Design review of a minibinder against the DUF2867 domain-containing protein of Nocardioides gansuensis

Target sequence: MDPALQDPFFRRLREQHPDVEIVMLPPEHTGDPGLPPATVGQCLAAQRHADAVLDAVAGRLGLETSSRIGFWWQQRHPLVRRWVVRTRFEDLGDEQRGDGSVDVLRSLGNLLLELRWDARPTGNQPPELTALAGPVRLVARAAPYAVGLQVVGQPFYLTEPVIAQVAEQGAPA

Starting binder, 71 residues: SEDDLPVVILIEETKPKPDDPGRTETLRALVFAKNKAQADAFIASAYALGDARRDVPGYGVEILAIRRLPN

Computed backbone of the complex, before any changes:
């Protein structure tokens, strides 16, 4: 059985792009994560910091973020995760004024450079930037009349009890 | 030209575990496109599919690396 056909996302991509080869990778080896176990307090502080970054950026641009969605993003090691908060700047322009998404993305990139983030366009389409401040990464991508944003925190080695407790306390609103 | 070189993309999907809300799992794939135009079209489709599920907690799509290969 083709492993890509077992997952709806990859199956859809195969259907849309039959001439592209998709090779599913096996799960990463579960050896030493190379990190001490994180505490619940560290995880919650990282969640608060991601929100603070989004608040600062939005405030400086005079924009509001949509509802935020957060989750623990599994890294190559299955017990190593990064907190991700995803949101959007929406309603960027209209049919009469045109699509403002790229202009906002450019303003965001300039702001991040002023804040001393290492901000760079990725060269991808649709237009996208990535920015680094220490272990924290911000990714922003243009969409029709919107800019999608996410903040990715530092990697943590999360034991099962910590994951369970953090998920319960950090559940999205 | 560089636009005619084969492209390898490392792509990652993160999705909620069906039996364990609040936790996620990650699927990774290598994607081989024959040139930049095919790679760009694939990436655009991947992001569009991911954006359609942007309101699903724990769901996400990320392009981790893009490499053009000499041929």
């Amino acid at each position: 059985m083709d492993p890509a056909l077992q997952d709806p996302f990859f199956r859809r991509l195969r259907e849309q792009h039959p001439d592209v080869e998709i090779v599913m990778l096996p799960p990463e080896h579960t050896g030493d994560p190379g990190l001490p176990p994180a505490t619940v307090g560290q995880c919650l502080a990282a969640q608060r910091h991601a929100d603070a970054v989004l608040d600062a950026v939005a405030g400086r641009l005079g924009l509001e973020t949509s509802s935020r969605i957060g989750f623990w993003w599994q890294q190559r090691h299955p017990l190593v995760r990064r907190w991700v908060v995803r949101t959007r700047f929406e309603d960027l322009g209209d049919e009469q004024r045109g699509d403002g998404s790229v202009d906002v993305l450019r303003s965001l990139g300039n702001l991040l450079l002023e804040l001393r983030w290492d901000a760079r366009p990725t060269g991808n389409q649709p237009p996208e930037l990535t920015a680094l401040a220490g272990p924290v990464r911000l990714v922003a991508r243009a969409a029709p009349y919107a800019v999608g944003l996410q903040v990715v925190g530092q990697p943590f080695y999360l034991t099962e009890p910590v994951i369970a407790q953090v998920a319960e306390q950090g559940a999205p609103a | 030209s560089e636009d005619d070189l084969p492209v390898v993309i490392l792509i990652e999907e993160t999705k909620p575990k069906p039996d364990d809300p609040g936790r996620t799992e990650t699927l990774r794939a290598l994607v081989f496109a024959k040139n930049k135009a095919q790679a760009d079209a694939f990436i655009a489709s991947a992001y569009a599919l991911g954006d359609a599920r942007r309101d699903v907690p724990g769901y996400g799509v990320e392009i981790l690396a893009i490499r053009r290969l000499p041929n």

The site has two main parts. In one, the target's Glu21 to Leu25 pair with binder strand 2, beside a helix that presents Phe9, Phe10 and Leu13. In the other, a target sheet carries Ile69, Trp73, Arg86, Arg88 and Arg141. All structures and outcomes here are computed predictions, and real binding may differ.

Each mutant makes two replacements in the running best, so neither can be judged alone. Replaced residues belong to the binder, and the residues they contact belong to the target. Replacements carry forward only where stated.

1. E12R and R54F. Binder Glu12, in strand 1, only grazes target Trp73, while loop residue Arg54 lies against Arg88 and hydrogen-bonds through its backbone to Arg86. Assuming the binder acquires both replacements, the complex is predicted to be more stable, and both carry forward. Binder Arg12 finds no steady partner, but Phe54 packs against target Arg86, Thr87, Arg88 and Gly148. The likely benefit is that a repelling positive charge gives way to a ring that can rest against arginine side chains.

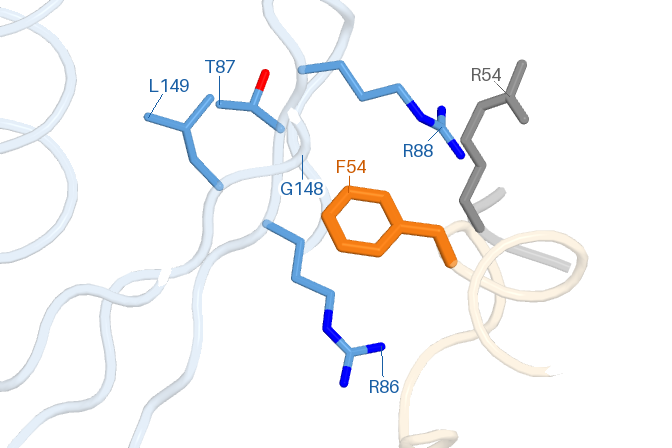
R54F is shown with the old side chain in gray, the new one in orange, and target Arg86, Thr87, Arg88, Gly148 and Leu149 in blue. Throughout, dashed lines are the polar contacts of just the one model drawn; the discussion ignores those that don't recur across predictions.

2. L49M and Y59H. Leu49, in the binder's helix, rests on target Phe9, Arg12 and Leu13, and the backbone of loop residue Tyr59 bonds to Arg86. On this prediction, the mutant may well bind less tightly than the running best. Both new residues keep those contacts, although binder Ala46 loses Phe9. The contacts explain little, but flexible methionine may fill the patch less snugly than leucine.

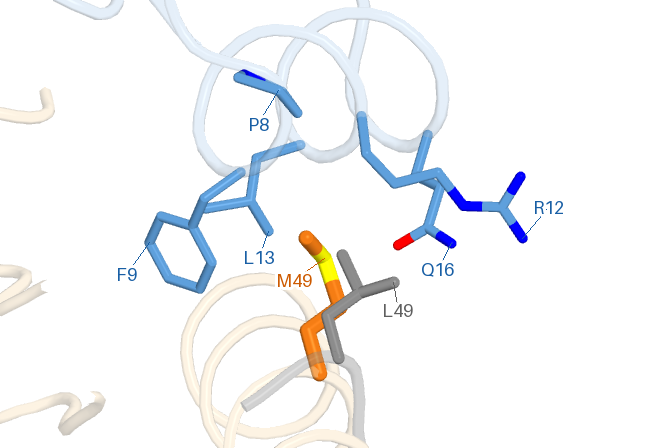
L49M is shown beside target Phe9, Arg12 and Leu13.

3. F54Y and D55E. In the binder's loop, Phe54 covers target Arg86 to Arg88 and Gly148, while Asp55 brushes Ile69 and Arg88. The mutant is predicted to be a worse binder than the running best. Tyr54 hydrogen-bonds to the backbone of Thr87 and Leu149 but loses Gly148, and Glu55 settles against Ile69. The new bonds may not repay the cost of taking a hydroxyl out of water, or the longer acid may be responsible.

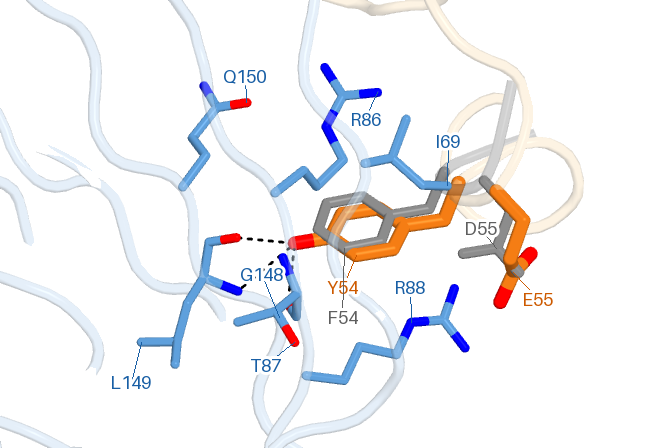
F54Y and D55E are shown with target Ile69, Arg86 to Arg88, Gly148 and Leu149.

4. Q38H and I63T. Binder Gln38, in the helix, hydrogen-bonds to target Asp19 and lies against Val20, whereas Ile63 in strand 3 has no lasting contact. In comparison to the running best, the mutant shows a predicted loss of affinity. His38 only skims Asp19, and Thr63 stays off the target. Losing the glutamine's contacts is a plausible cause, though threonine could also weaken the binder's own packing.

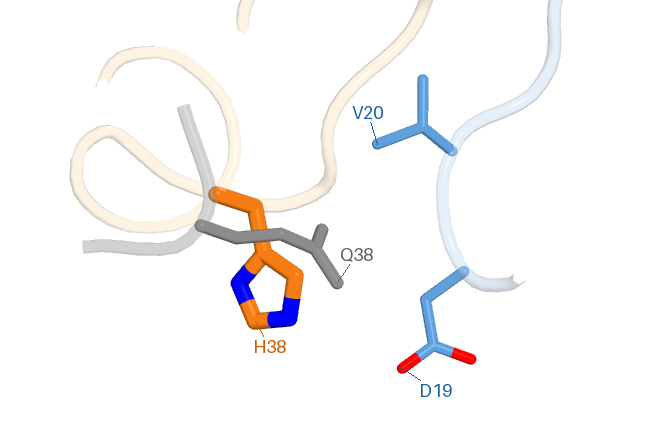
Q38H is shown beside target Asp19 and Val20.

5. L49F and D55E. Binder Leu49 sits on target Phe9, Arg12 and Leu13, and Asp55 lightly meets Ile69 and Arg88. If this mutant is tested, it is expected to come out behind the running best. Phe49 keeps Phe9 and Arg12 but trades Leu13 for Pro8, while Glu55 remains peripheral. The ring may be too bulky to sit where leucine does.

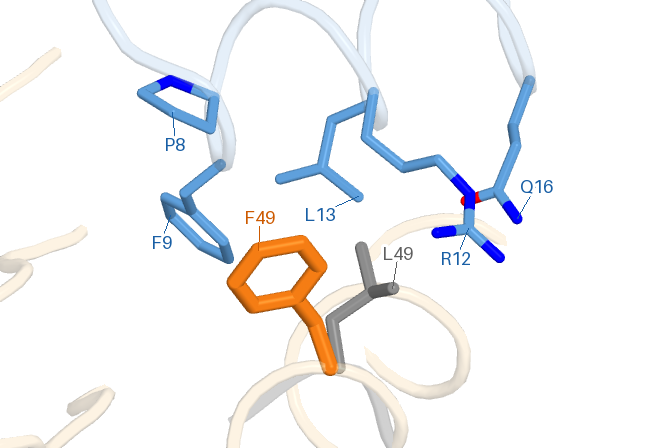
L49F is shown with target Pro8, Phe9, Arg12 and Leu13.

6. L30F and D55S. Binder Leu30, in strand 2, pairs its backbone with target Val23 and leans on Leu25, while Asp55 grazes Ile69 and Arg88. With these replacements, the complex is predicted to be less stable. Phe30 keeps the same contacts, and Ser55 brushes only Ile69. The larger ring gains no partner, and removing a negative charge near target Arg88 may cost some attraction.

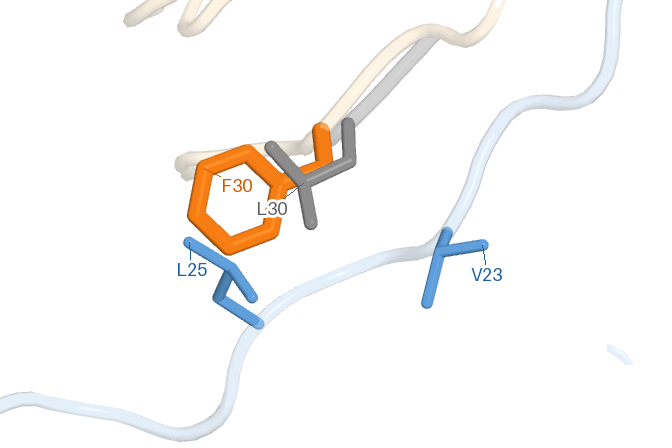
L30F is shown beside target Val23 and Leu25.

7. F54W and E62F. Binder Phe54 lies over target Arg86 to Arg88 and Gly148, and Glu62 in strand 3 rests on Trp73. As modelled, the mutant may well bind less tightly than the running best. Trp54 keeps those partners and adds Leu149, and Phe62 still meets Trp73. The contacts do not account for the loss, though either ring could be an awkward fit.

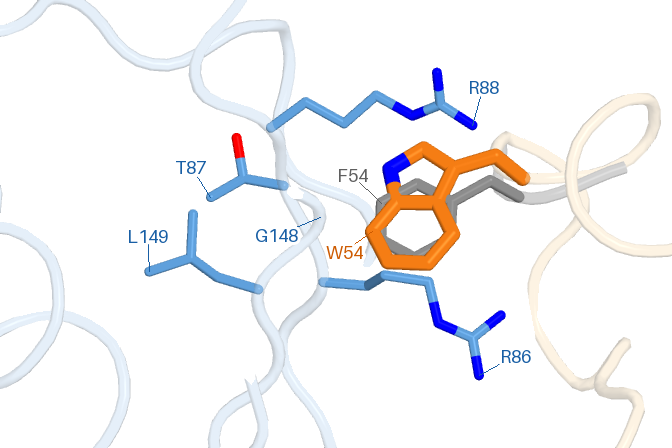
F54W is shown with target Arg86 to Arg88, Gly148 and Leu149.

8. R28A and P57I. Binder Arg28, in strand 2, pairs with and lies against target Leu25, bonds to the Pro26 backbone and forms a salt bridge with Glu28. Loop residue Pro57 touches Phe71. The mutant is computed to be a worse binder than the running best. Ala28 retains only the Leu25 contacts, and Ile57 has no steady partner. Losses at either position could explain this, as could a loop loosened by removing proline.

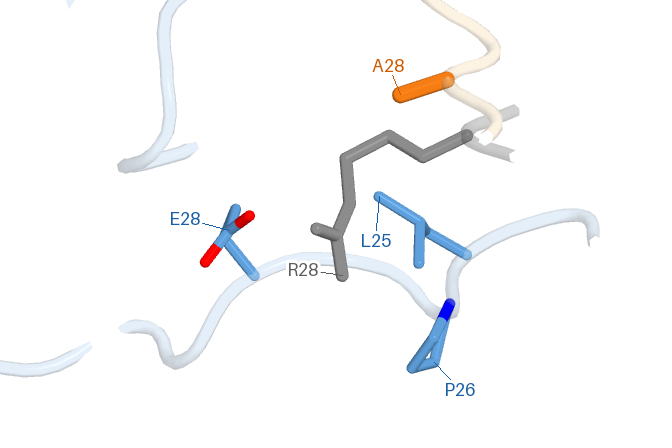
R28A is shown beside target Leu25, Pro26 and Glu28.

9. Y47G and D55Q. Tyr47, in the binder's helix, packs against target Pro126 and Arg141, and Asp55 sits at the fringe of Ile69 and Arg88. Compared with the running best, the mutant shows a modelled loss of affinity. Gly47 scarcely reaches Arg141, while Gln55 rests on Ile69. Glycine removes the ring's packing and tends to destabilize helices, which probably outweighs the added contact.

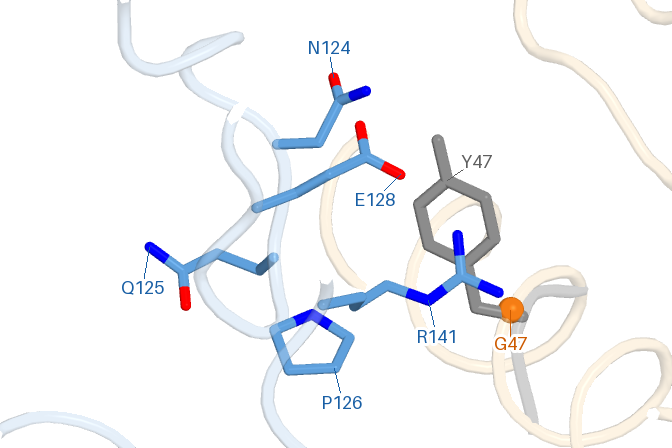
Y47G is shown with target Asn124, Pro126, Glu128 and Arg141.

10. F32L and A41H. Binder Phe32, in strand 2, pairs its backbone with target Glu21 and lies across Glu21 and Val23, while Ala41 in the helix grazes His17. If tested, this mutant is expected to come out ahead of the running best, and both replacements carry forward. Leu32 keeps the backbone bond without the packing, and His41 still only grazes His17. The contacts leave the gain unexplained, and it may arise within the binder's fold.

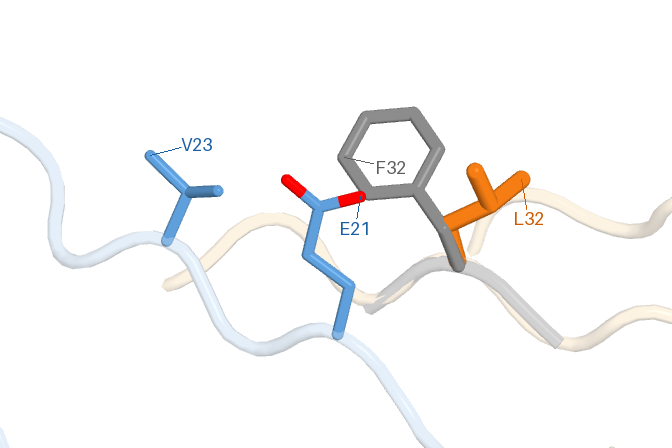
F32L is shown beside target Glu21 and Val23.

11. E13K and R28F. Binder Glu13, in strand 1, touches target Phe9 and sits near the like-charged Asp7, while Arg28 engages Leu25, Pro26 and Glu28. Assuming the binder acquires this pair, the complex is predicted to be less stable. Lys13 forms a salt bridge with Asp7 and adds Phe10. Phe28 keeps Leu25 and reaches Arg76 but gives up Pro26 and Glu28. The arginine's polar contacts may be worth more than the new salt bridge.

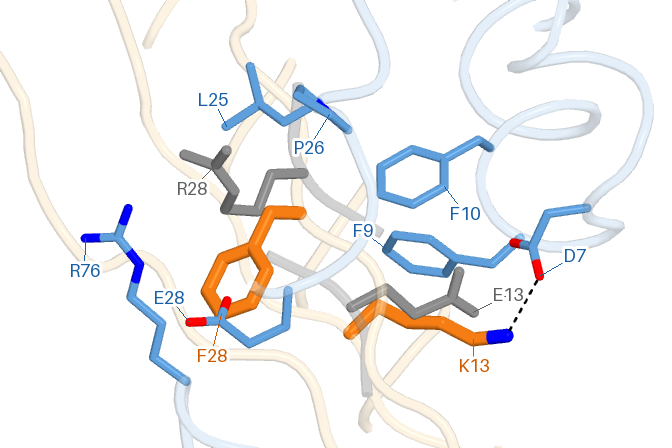
E13K and R28F are shown with target Asp7, Phe9, Phe10, Leu25, Glu28 and Arg76.

12. E13F and E62K. Binder Glu13 lies on target Phe9 near Asp7, and Glu62 lies on Trp73. By prediction, the mutant may well bind far less tightly than the running best. Phe13 meets both Phe9 and Phe10, but Lys62 has no stable contact. Binder Ile11 also loses Phe9, and Thr14 loses Trp73. Disturbing two aromatic patches at once may explain the size of the drop.

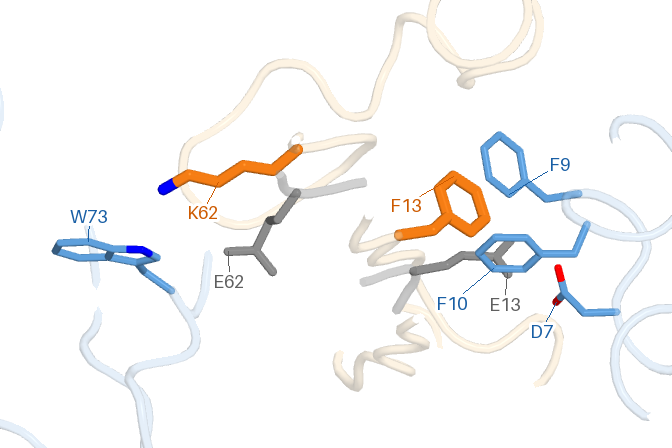
E13F and E62K are shown with target Asp7, Phe9, Phe10 and Trp73.

13. R28K and V61A. Binder Arg28 holds target Leu25, Pro26 and Glu28, and Val61 in strand 3 touches Phe9. The mutant is predicted to be a much worse binder than the running best. Lys28 keeps Leu25 and the salt bridge, but loses the Pro26 bond and comes near the positive Arg76. Ala61 still reaches Phe9, though binder Ala46 no longer does. Charge alone may not substitute for arginine, and alanine may leave the packing around target Phe9 too thin.

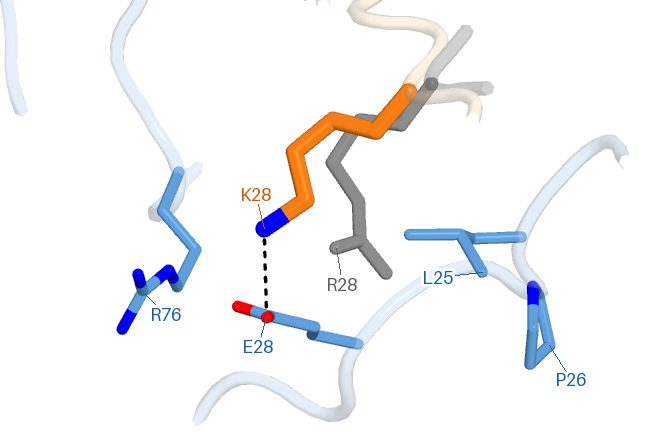
R28K is shown beside target Leu25, Pro26, Glu28 and Arg76.

14. T14Q and S45D. Binder Thr14, in strand 1, rests on target Trp73, and Ser45 in the helix touches and hydrogen-bonds to His17. In comparison to the running best, the mutant shows a predicted gain in affinity, and both replacements carry forward. Gln14 keeps Trp73, lies against Gln74 and bonds to its backbone, which binder Arg12 now also bonds to. Asp45 keeps the His17 contacts and adds Gln16. The gain probably comes from reaching new partners while holding the old ones.

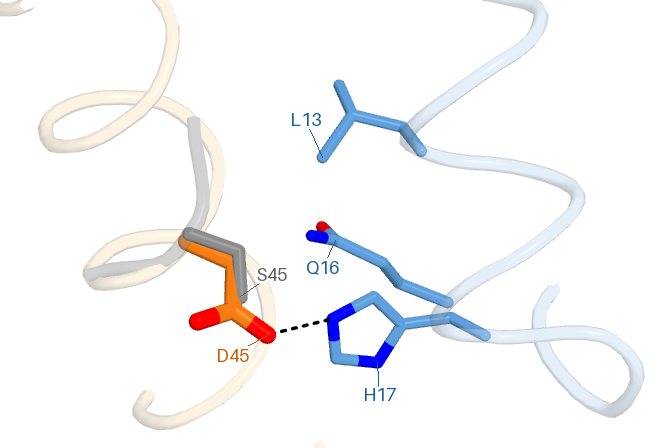
S45D is shown with target Leu13, Gln16 and His17.

15. I11F and E13D. In binder strand 1, Ile11 packs against target Phe9 and Phe10, and Glu13 touches Phe9 near Asp7. If tested, this mutant is expected to fall far behind the running best. Phe11 holds only Phe10, and Asp13 adds Phe10 but remains near Asp7. Binder Leu27 loses Phe10 and Ala46 loses Phe9, suggesting that the larger ring disrupts a closely fitted hydrophobic cluster.

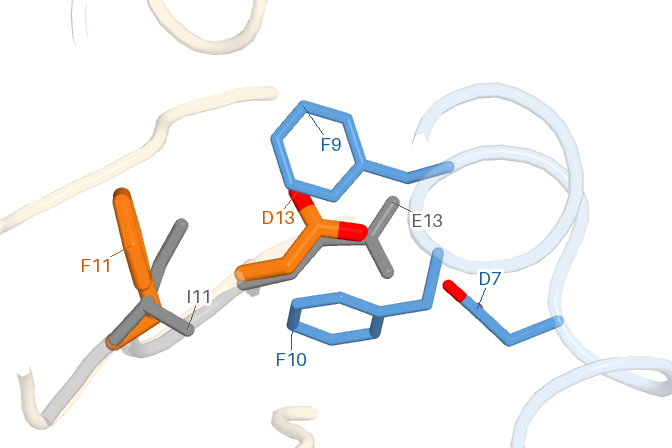
I11F and E13D are shown beside target Asp7, Phe9 and Phe10.

16. I43F and D55E. Ile43, in the binder's helix, skims target Asn124 and Gln125, and Asp55 now forms a salt bridge with Arg88. With both replacements, the complex is computed to be less stable. Phe43 only brushes Gln125, and Glu55 exchanges the salt bridge for a hydrogen bond to Ser67. The shorter acid may be better placed, which fits the other mutants at this position.

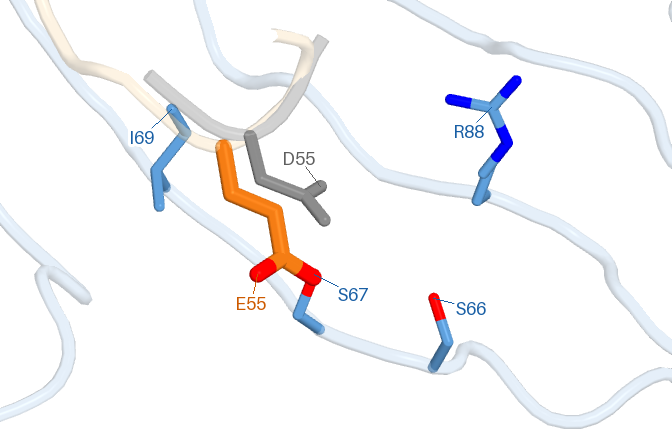
D55E is shown with target Ser66, Ser67, Ile69 and Arg88.

17. T26H and V31N. In binder strand 2, Thr26 lightly meets target Gln74, and Val31 lies against Ile22. As modelled, the mutant may well bind far less tightly than the running best. It cannot be placed reliably on the target, so its contacts are unknown. Threonine and valine both favor strands, and replacing them may unsettle the pairing edge, especially with polar asparagine at a hydrophobic position.

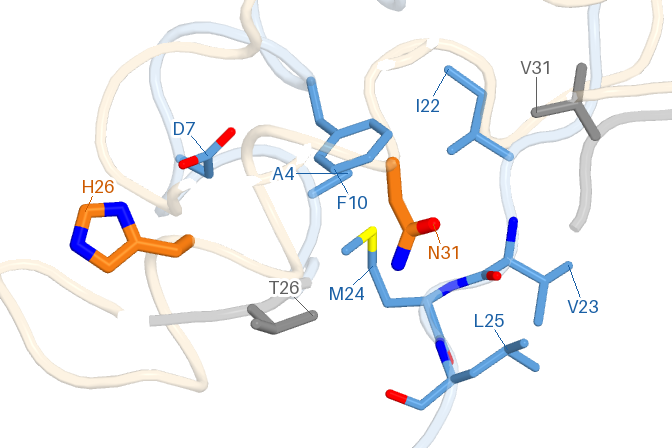
T26H and V31N are laid onto the earlier design's pose, beside target Phe10 and Ile22 to Leu25.

18. E13Q and F42Y. Binder Glu13 touches target Phe9 near Asp7, and Phe42 in the helix nestles among Leu13, His17, Val20 and Ile22. The mutant is predicted to be about as good a binder as the running best, which stays unchanged. Gln13 keeps Phe9 and hydrogen-bonds to Asp7, while Tyr42 loses Ile22. Relief of repulsion may offset poorer packing, or neither change may matter much.

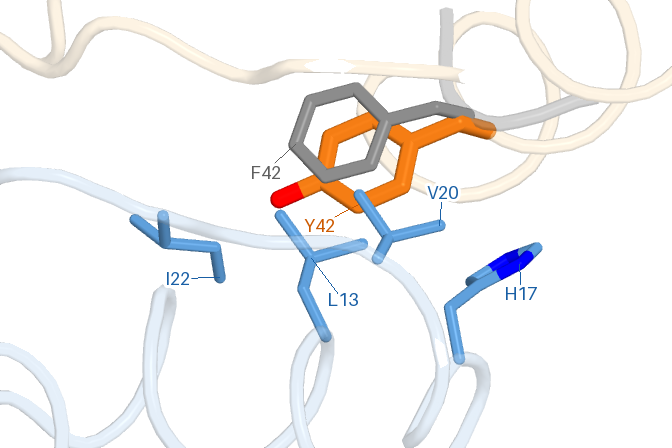
F42Y is shown with target Leu13, His17, Val20 and Ile22.

The best design overall is mutant 14, which carries E12R, T14Q, F32L, A41H, S45D and R54F. It is predicted to bind far better than the starting design, and its interface is modelled with confidence.

Final sequence: SEDDLPVVILIREQKPKPDDPGRTETLRALVLAKNKAQADHFIADAYALGDARFDVPGYGVEILAIRRLPN

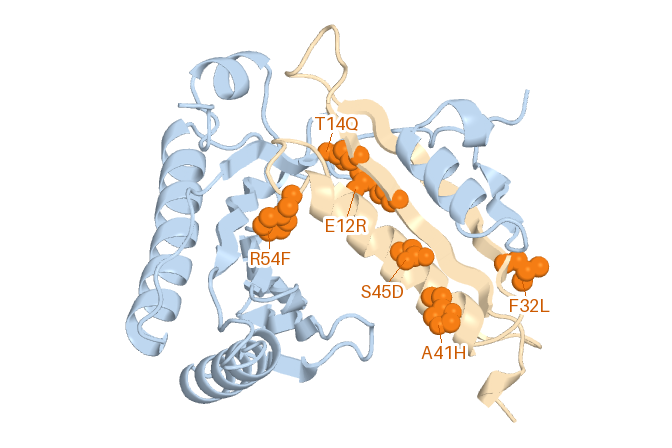
The final complex is shown with the target in pale blue, the binder in pale orange and the side chains that differ from the start as orange spheres.

The predictions favor a binder whose strand 2 pairs through positions 28, 30 and 32 with target Leu25, Val23 and Glu21, with hydrophobic Val31 against Ile22. Around target Phe9, Phe10 and Leu13, they favor the binder's aliphatic Ile11, Ala46, Leu49 and Val61, flanked by an aromatic ring at 42. On the arginine-rich sheet, the favored binder has an uncharged phenylalanine at 54, tyrosine at 47, and aspartates at 51 and 55. Its polar contacts include Arg28 with target Pro26 and Glu28, Arg12 and Gln14 with the Gln74 backbone, Gln38 with Asp19, and Asp45 with His17, while Glu62 rests on Trp73.

Because replacements come in pairs, these preferences remain inferences. The predictions argue against aromatic rings at binder positions 11, 30 and 49, anything larger than phenylalanine at 54, glycine at 47, a polar residue at 31, and replacing Arg28 or Asp55. Removing the like charge near target Asp7 brings no predicted gain in the pairs tried, and new contacts seem most useful when the hydrophobic cluster and the strand pairing stay intact.